User: The target is bacterial 7,8-dihydroneopterin aldolase: MLVKILIENLQLFGHHGVHEHERARGQFFAVDAELEFDLPSKDELSETVDYVCVIERIRAVNESSSFSLMETFAQAIAEEILRNFSRVQRVRVRVRKLHPPLPSDITVGAIAAEVIHDRSRLY

The starting nanobody, numbered sequentially, is: QVQLVESGGGLVQAGGSLRLSCAASGSISDINYMGWYRQAPGKERELVAAIEVEDGPKYYADSVKGRFTISRDNAKNTVYLQMNSLKPEDTAVYYCAAVSDSLNKTYWGQGTQVTVSS

The two are predicted to dock like this:
């Protein structure tokens, strides 16, 4: 039986974007992640995916790199999760840019990139 | 244009607390986040804390996590930095900044001195 842990609206300050001024100054992003794995056989923390550790790995990807594309940032997060949490069979990562550089007469809630990555496709 | 007025700096002993204030006025509708930077003599200006003006997400540099708290009073367009457990390493000029990502623009206050004596 497959279950999911959902991380919703993890807010990060990051230095990502296609424009050099975006990367230099930084901006707020929001990250959503869905972690899919087998239902634990016992009601113990050691039998599940520890979402605090997952959040710390997402924060580490955000802090250690400066990506040009949101999809590359999302892919790096997905790969980090699969690499460090062997129970996770499939991960969905969405990165949202909250204040995209658009003309002032255009209003959007966010611009996002989303990746879905199965363990079978890791390498 | 955006004007930023800082207050609350001063001299304090190590372990003490200070609260910085930054009032924003002018064309503030395009501001996406506000923050505090600091610059010690001979060092580059560094981001210390930031707060998004609409949704309220916060950022802290590792050097101040757990000691500093950024907050915002929406009614007064004022951002605060509560600085607790101050260390001599926190000695710097602290600058308020307001950032418009959409306009690619940063507005700066005049700075306020914080001095932490041992």
């Amino acid at each position: 039986m497959l279950v999911k842990i959902l991380i919703e609206n993890l807010q990060l300050f990051g230095h990502h974007g296609v424009h050099e001024h975006e990367r230099a100054r930084g901006q707020f992003f929001a990250v959503d992640a869905e972690l899919e794995f087998d239902l634990p056989s016992k009601d113990e923390l050691s039998e599940t995916v520890d979402y605090v550790c997952v959040i710390e790995r997402i924060r580490a990807v955000n802090e250690s790199s400066s990506f040009s594309l949101m999809e590359t940032f999302a892919q790096a997060i997905a790969e980090e999760i699969l690499r460090n949490f062997s129970r996770v069979q499939r991960v969905r990562v969405r990165v949202r840019k909250l204040h995209p550089p658009l003309p002032s007469d255009i209003t959007v809630g966010a611009i996002a990139a989303e990746v879905i990555h199965d363990r079978s496709r890791l390498y | 244009q955006v004007q930023l007025v800082e207050s609350g700096g001063g001299l304090v002993q190590a372990g003490g607390s200070l609260r910085l204030s930054c009032a924003a006025s002018g064309s503030i509708s395009d501001i996406n986040y506000m923050g505090w930077y600091r610059q010690a003599p001979g060092k580059e200006r560094e981001l210390v804390a930031a707060i998004e003006v609409e949704d309220g997400p916060k950022y802290y540099a590792d050097s101040v996590k757990g000691r500093f708290t950024i907050s915002r009073d929406n009614a007064k367009n004022t951002v605060y930095l509560q600085m607790n457990s101050l260390k001599p390493e926190d000695t710097a000029v602290y600058y308020c900044a307001a950032v418009s990502d959409s306009l690619n623009k940063t507005y700066w206050g005049q700075g306020t001195q914080v001095t932490v004596s041992s």

Reply: All structures and binding effects here are predicted by a model, not measured in experiments.

User: What does Y33W+V53S+K58T do to the nanobody?

Reply: Predicted affinity increases greatly, making this variant the baseline. In CDR1, Tyr33 rests against target Phe13 and Phe28 and hydrogen-bonds to the backbone of Arg25 and Gly26. Trp33 gives up those bonds but keeps both phenylalanines and adds packing against Arg25. Positions 53 and 58 in CDR2 make little or no contact, so the broader ring is a plausible cause, though it is not tested alone.

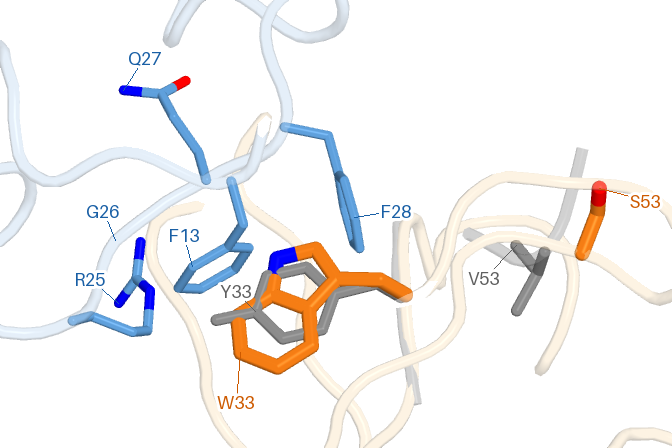
Y33W and V53S near target Phe13, Arg25 and Phe28, with old side chains gray, new ones orange and target residues blue. These views use one predicted model apiece and draw its polar contacts as dashes; only those that persist from model to model count as bonds in the text.

User: What about N32S+V99D+N104Y?

Reply: By the model, it is more likely to bind, and it becomes the baseline. In CDR3, Asp99 trades valine's contact with target Arg25 for a hydrogen bond to His21. Asn104 hydrogen-bonds to target His21 and Arg25, whereas Tyr104 lies against His19, His21, Glu22 and Pro101, its backbone bonding to His21. Binder Trp33 also gains a bond to the target's Gly26 backbone.

Together, these gains apparently outweigh two losses: binder Ser32 touches target His99 without asparagine's hydrogen bond, and binder Asp101 loses its salt bridge to target Arg25.

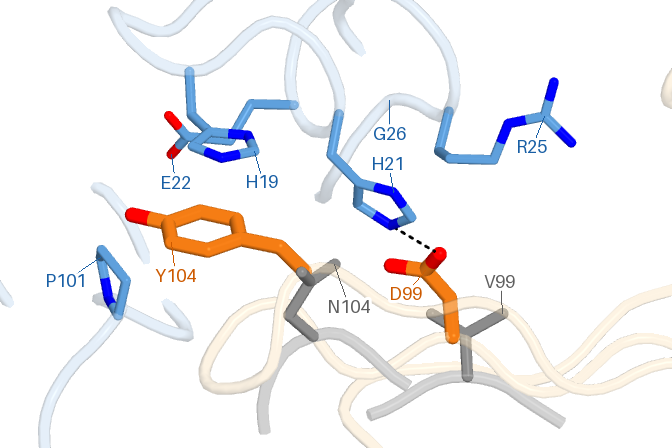
N104Y and V99D near target His19, His21 and Arg25.

User: And S102R+K105Y+T106L?

Reply: Predicted affinity decreases sharply, so the baseline stays. The original CDR3 residues only graze the target, around Pro101, Leu102, His21 and Arg25. The model cannot place the variant reliably, and such light contacts do not explain the loss.

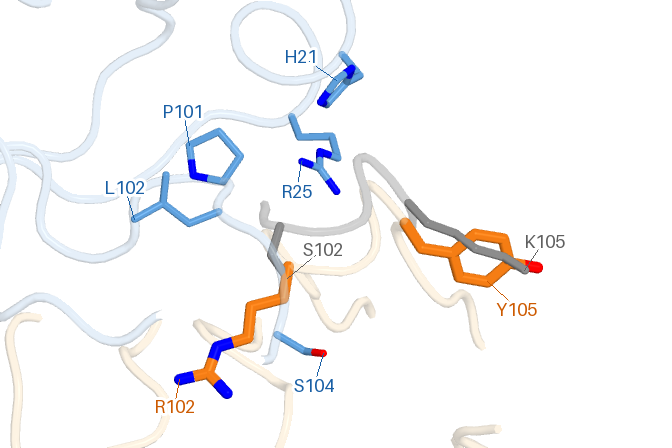
S102R and K105Y near target His21, Pro101 and Leu102.

User: How does Y59S+D99S+Y104R fare?

Reply: The model makes it far less likely to bind, and it is dropped. It removes Tyr59 from target Phe13 and Phe28, and both Asp99 and Tyr104 from target His21. No dependable pose emerges, perhaps because two contact patches are weakened at once.

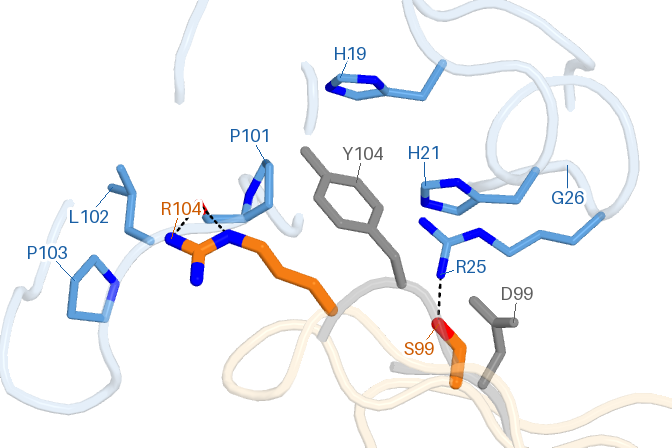
Y104R and D99S near target His19, His21 and Pro101.

User: What happens with D101L?

Reply: Predicted affinity increases, and Leu101 joins the baseline. Asp101 in CDR3, already without its salt bridge, only brushes the target. Leucine settles against target Gln27, His99 and Pro101. A nonpolar side chain probably suits these ring surfaces better than an unpaired charge, which is costly to withdraw from water.

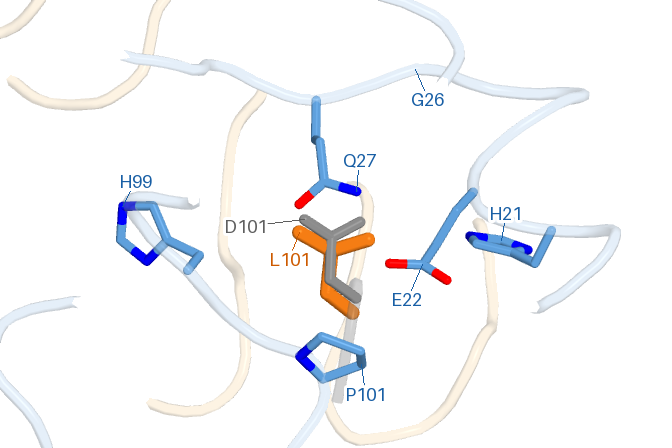
D101L near target Gln27, His99 and Pro101.

User: And with D30S+E52D+K105D?

Reply: Predicted affinity is about the same, so the baseline stands. In CDR2, the shorter Asp52 preserves glutamate's packing against target Phe28 and His99 and its hydrogen bond to His99. The binder's Ser32 backbone gains a bond to that histidine, while position 30 loses a faint contact with target Ser104. Position 105 still skims target His21.

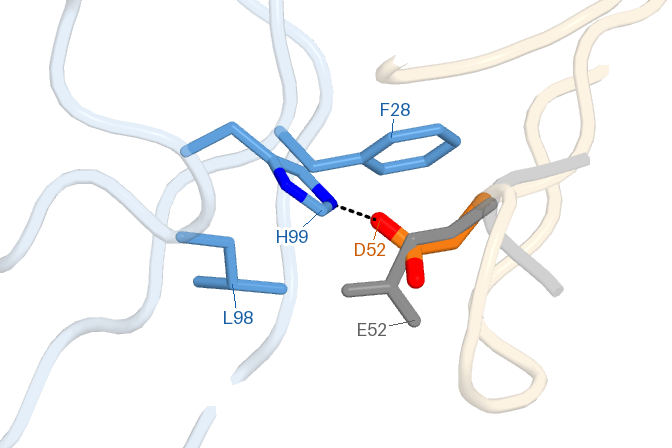
E52D near target Phe28 and His99.

User: What does K105D do alone?

Reply: Predicted affinity decreases, and Lys105 stays. Both side chains scarcely reach target His21, so the contacts offer no explanation. The previous variant's other mutations may offset the cost of this charge reversal.

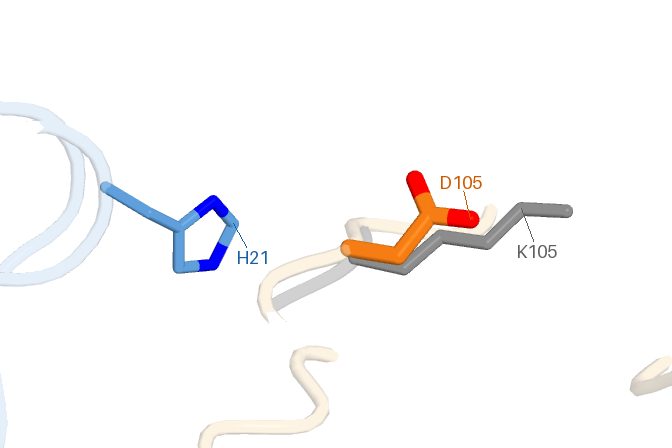
K105D near target His21.

User: How about Y59I?

Reply: This variant is less likely to bind, by the model, and is set aside. Isoleucine still meets target Phe13 and Phe28 from CDR2, but a short, branched side chain probably covers their rings less well than flat, aromatic tyrosine.

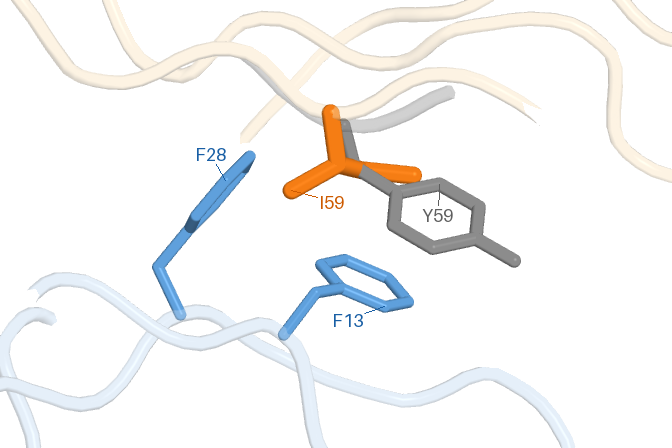
Y59I near target Phe13 and Phe28.

User: What comes of S32L+I51M+D99F?

Reply: There is a large decrease in predicted affinity, so none is kept. Phenylalanine cannot replace Asp99's hydrogen bond to target His21, and leucine may crowd target His99 where the small Ser32 fits. Binder Ile51 has only marginal contact with target Phe28. Without a trustworthy pose, the cause remains uncertain.

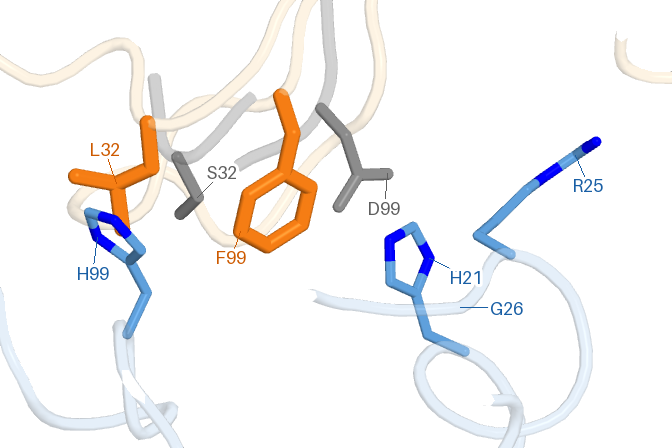
D99F and S32L laid onto the baseline's pose, near target His21 and His99.

User: And D30S+E52D+L103S?

Reply: By the model, it is about as likely to bind as the baseline, which remains. Asp52 again keeps glutamate's contacts, and Ser32 again gains a backbone bond to target His99. Neither Ser30 nor either residue at 103 holds a steady contact. Position 52 appears to accept either acid.

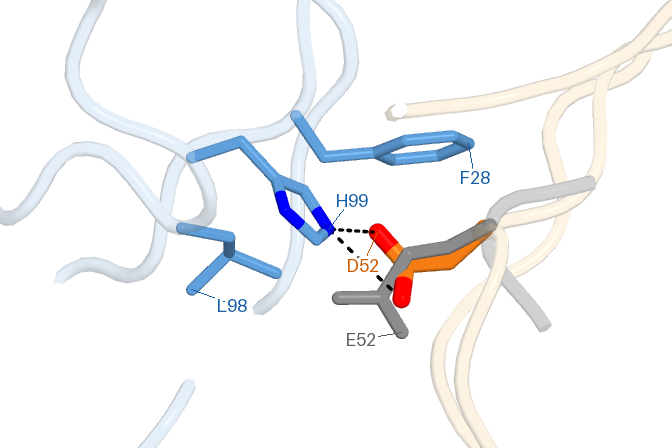
E52D beside target Phe28, Leu98 and His99.

User: What does Y59W change?

Reply: Predicted affinity is essentially unchanged, and Tyr59 stays. Tryptophan lies against the same target residues, Phe13 and Phe28. Alongside the isoleucine result, this suggests that an aromatic face matters here, while a larger one adds nothing.

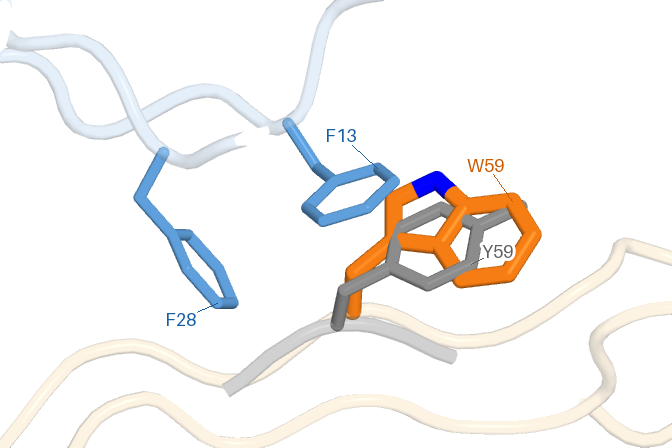
Y59W near target Phe13 and Phe28.

User: How does I51G+Y59R+S102D compare?

Reply: It is much less likely to bind, by the model, and is discarded. Arginine puts a charge where Tyr59 meets the target's phenylalanines, glycine may loosen CDR2, and Asp102 adds a charge near target Pro101 and Leu102. Any could contribute, since the model finds no convincing arrangement.

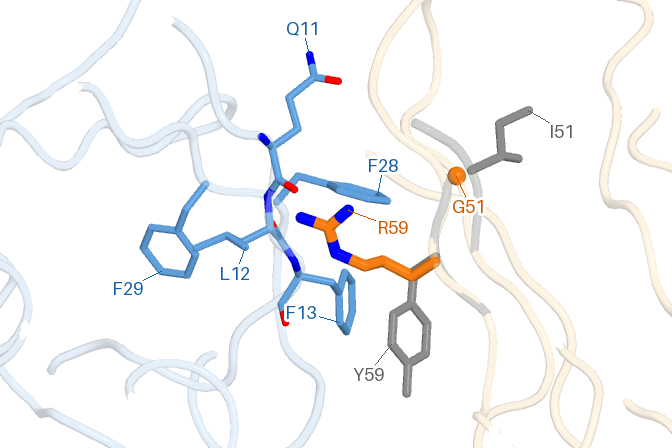
Y59R and I51G laid onto the baseline's pose, near target Phe13 and Phe28.

User: What about L101I+Y104T+K105S?

Reply: Predicted affinity decreases steeply, leaving the baseline in place. Ile101 only grazes target Pro100 and Pro101, losing leucine's packing, and Thr104 loses tyrosine's hold on target His19, His21 and Pro101. Ser105 remains peripheral. A new contact between binder Leu103 and target Glu22 apparently cannot compensate for the weakened CDR3 patch.

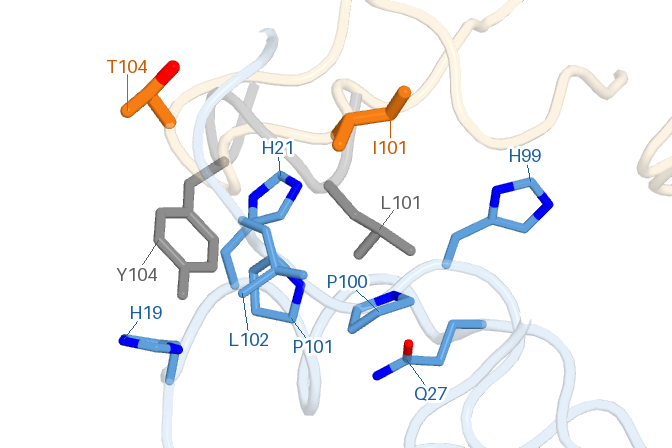
L101I and Y104T near target His21, Gln27 and Pro101.

User: And S102A?

Reply: Predicted affinity holds about level, and Ser102 stays. Both small residues lightly touch target Pro101 and Leu102, so the serine hydroxyl seems dispensable.

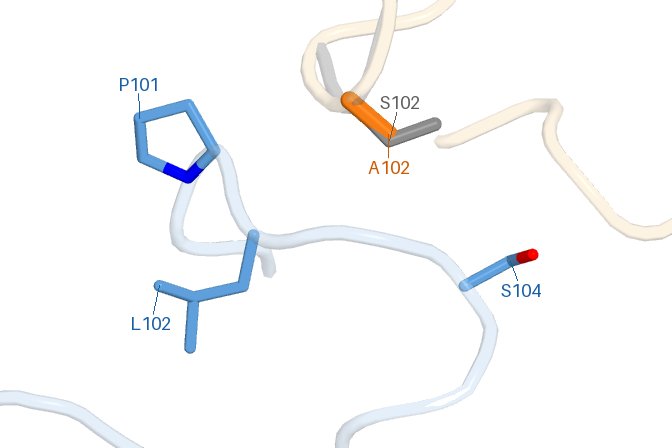
S102A near target Pro101, Leu102 and Ser104.

User: What is the effect of L101Y?

Reply: Predicted affinity decreases greatly, so leucine is retained. Tyrosine still meets target Gln27 and His99 and adds a hydrogen bond to the Phe28 backbone, but loses Pro101. Binder Ser32 and Glu52 stop packing against target His99, and binder Asp62 comes near the like-charged target Glu63. The larger ring seems to shift the interface, costing more than its new bond returns.

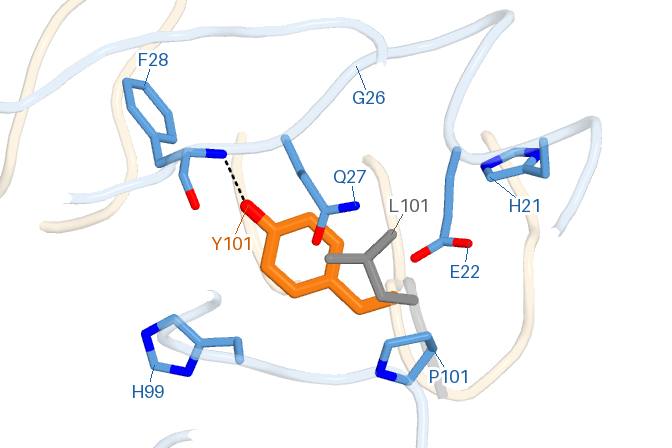
L101Y near target Gln27, Phe28, His99 and Pro101.

User: What does A50I+E52R+Y59G do?

Reply: By the model, this variant is far less likely to bind, so the baseline is kept. In CDR2, Ala50 and Tyr59 both rest against target Phe13 and Phe28, while Glu52 meets Phe28 and hydrogen-bonds to His99. Isoleucine may crowd the phenylalanines, arginine reverses the charge beside the histidine, and glycine removes the aromatic cover. The model settles on no reliable placement, and no single mutation can be blamed.

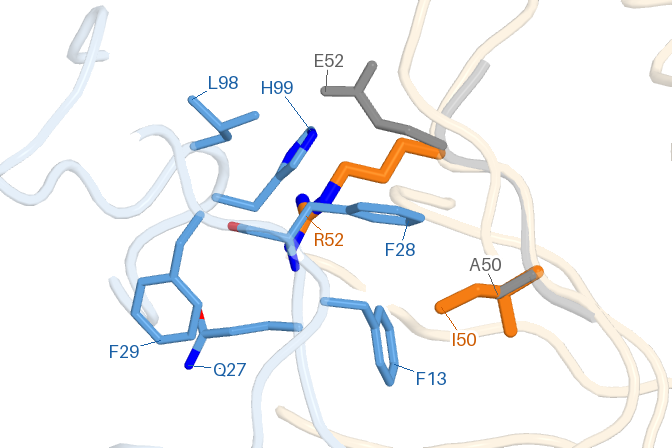
E52R and A50I laid onto the baseline's pose, near target Phe13, Phe28 and His99.

User: Which design is best overall?

Reply: The baseline carrying N32S+Y33W+V53S+K58T+V99D+D101L+N104Y, with predicted affinity far above the start: QVQLVESGGGLVQAGGSLRLSCAASGSISDISWMGWYRQAPGKERELVAAIESEDGPTYYADSVKGRFTISRDNAKNTVYLQMNSLKPEDTAVYYCAADSLSLYKTYWGQGTQVTVSS

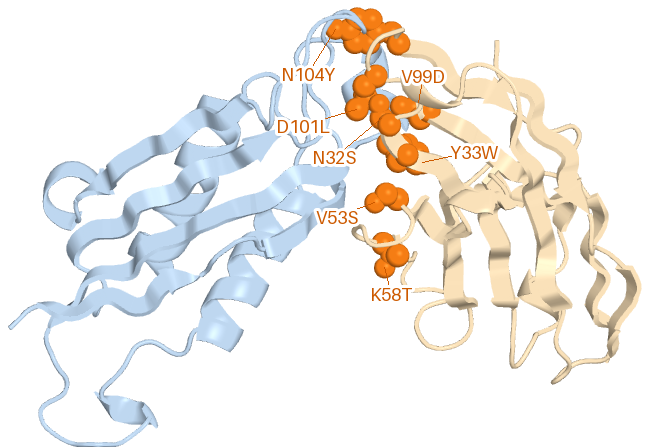
The final complex, with the target pale blue, the binder pale orange and side chains that differ from the start as orange spheres.

User: What does this target want from a binder?

Reply: The predictions favor aromatic cover for target Phe13 and Phe28: tryptophan at binder position 33 and tyrosine or tryptophan at 59, supported by Leu47, Ala50 and Pro57. Around target His99, they favor the binder's small Ser32, either acid at 52, and Leu101, which also reaches target Gln27 and Pro101. At target His21, they favor hydrogen bonding and packing from binder Asp99 and Tyr104. Of the retained mutations, only D101L is tested alone.

They argue against isoleucine at binder position 59, tyrosine at 101 and a lone switch to aspartate at 105. Combinations that strip away Tyr59, Asp99 or Tyr104 are strongly disfavored, and even CDR3 residues with little target contact may not tolerate being enlarged together.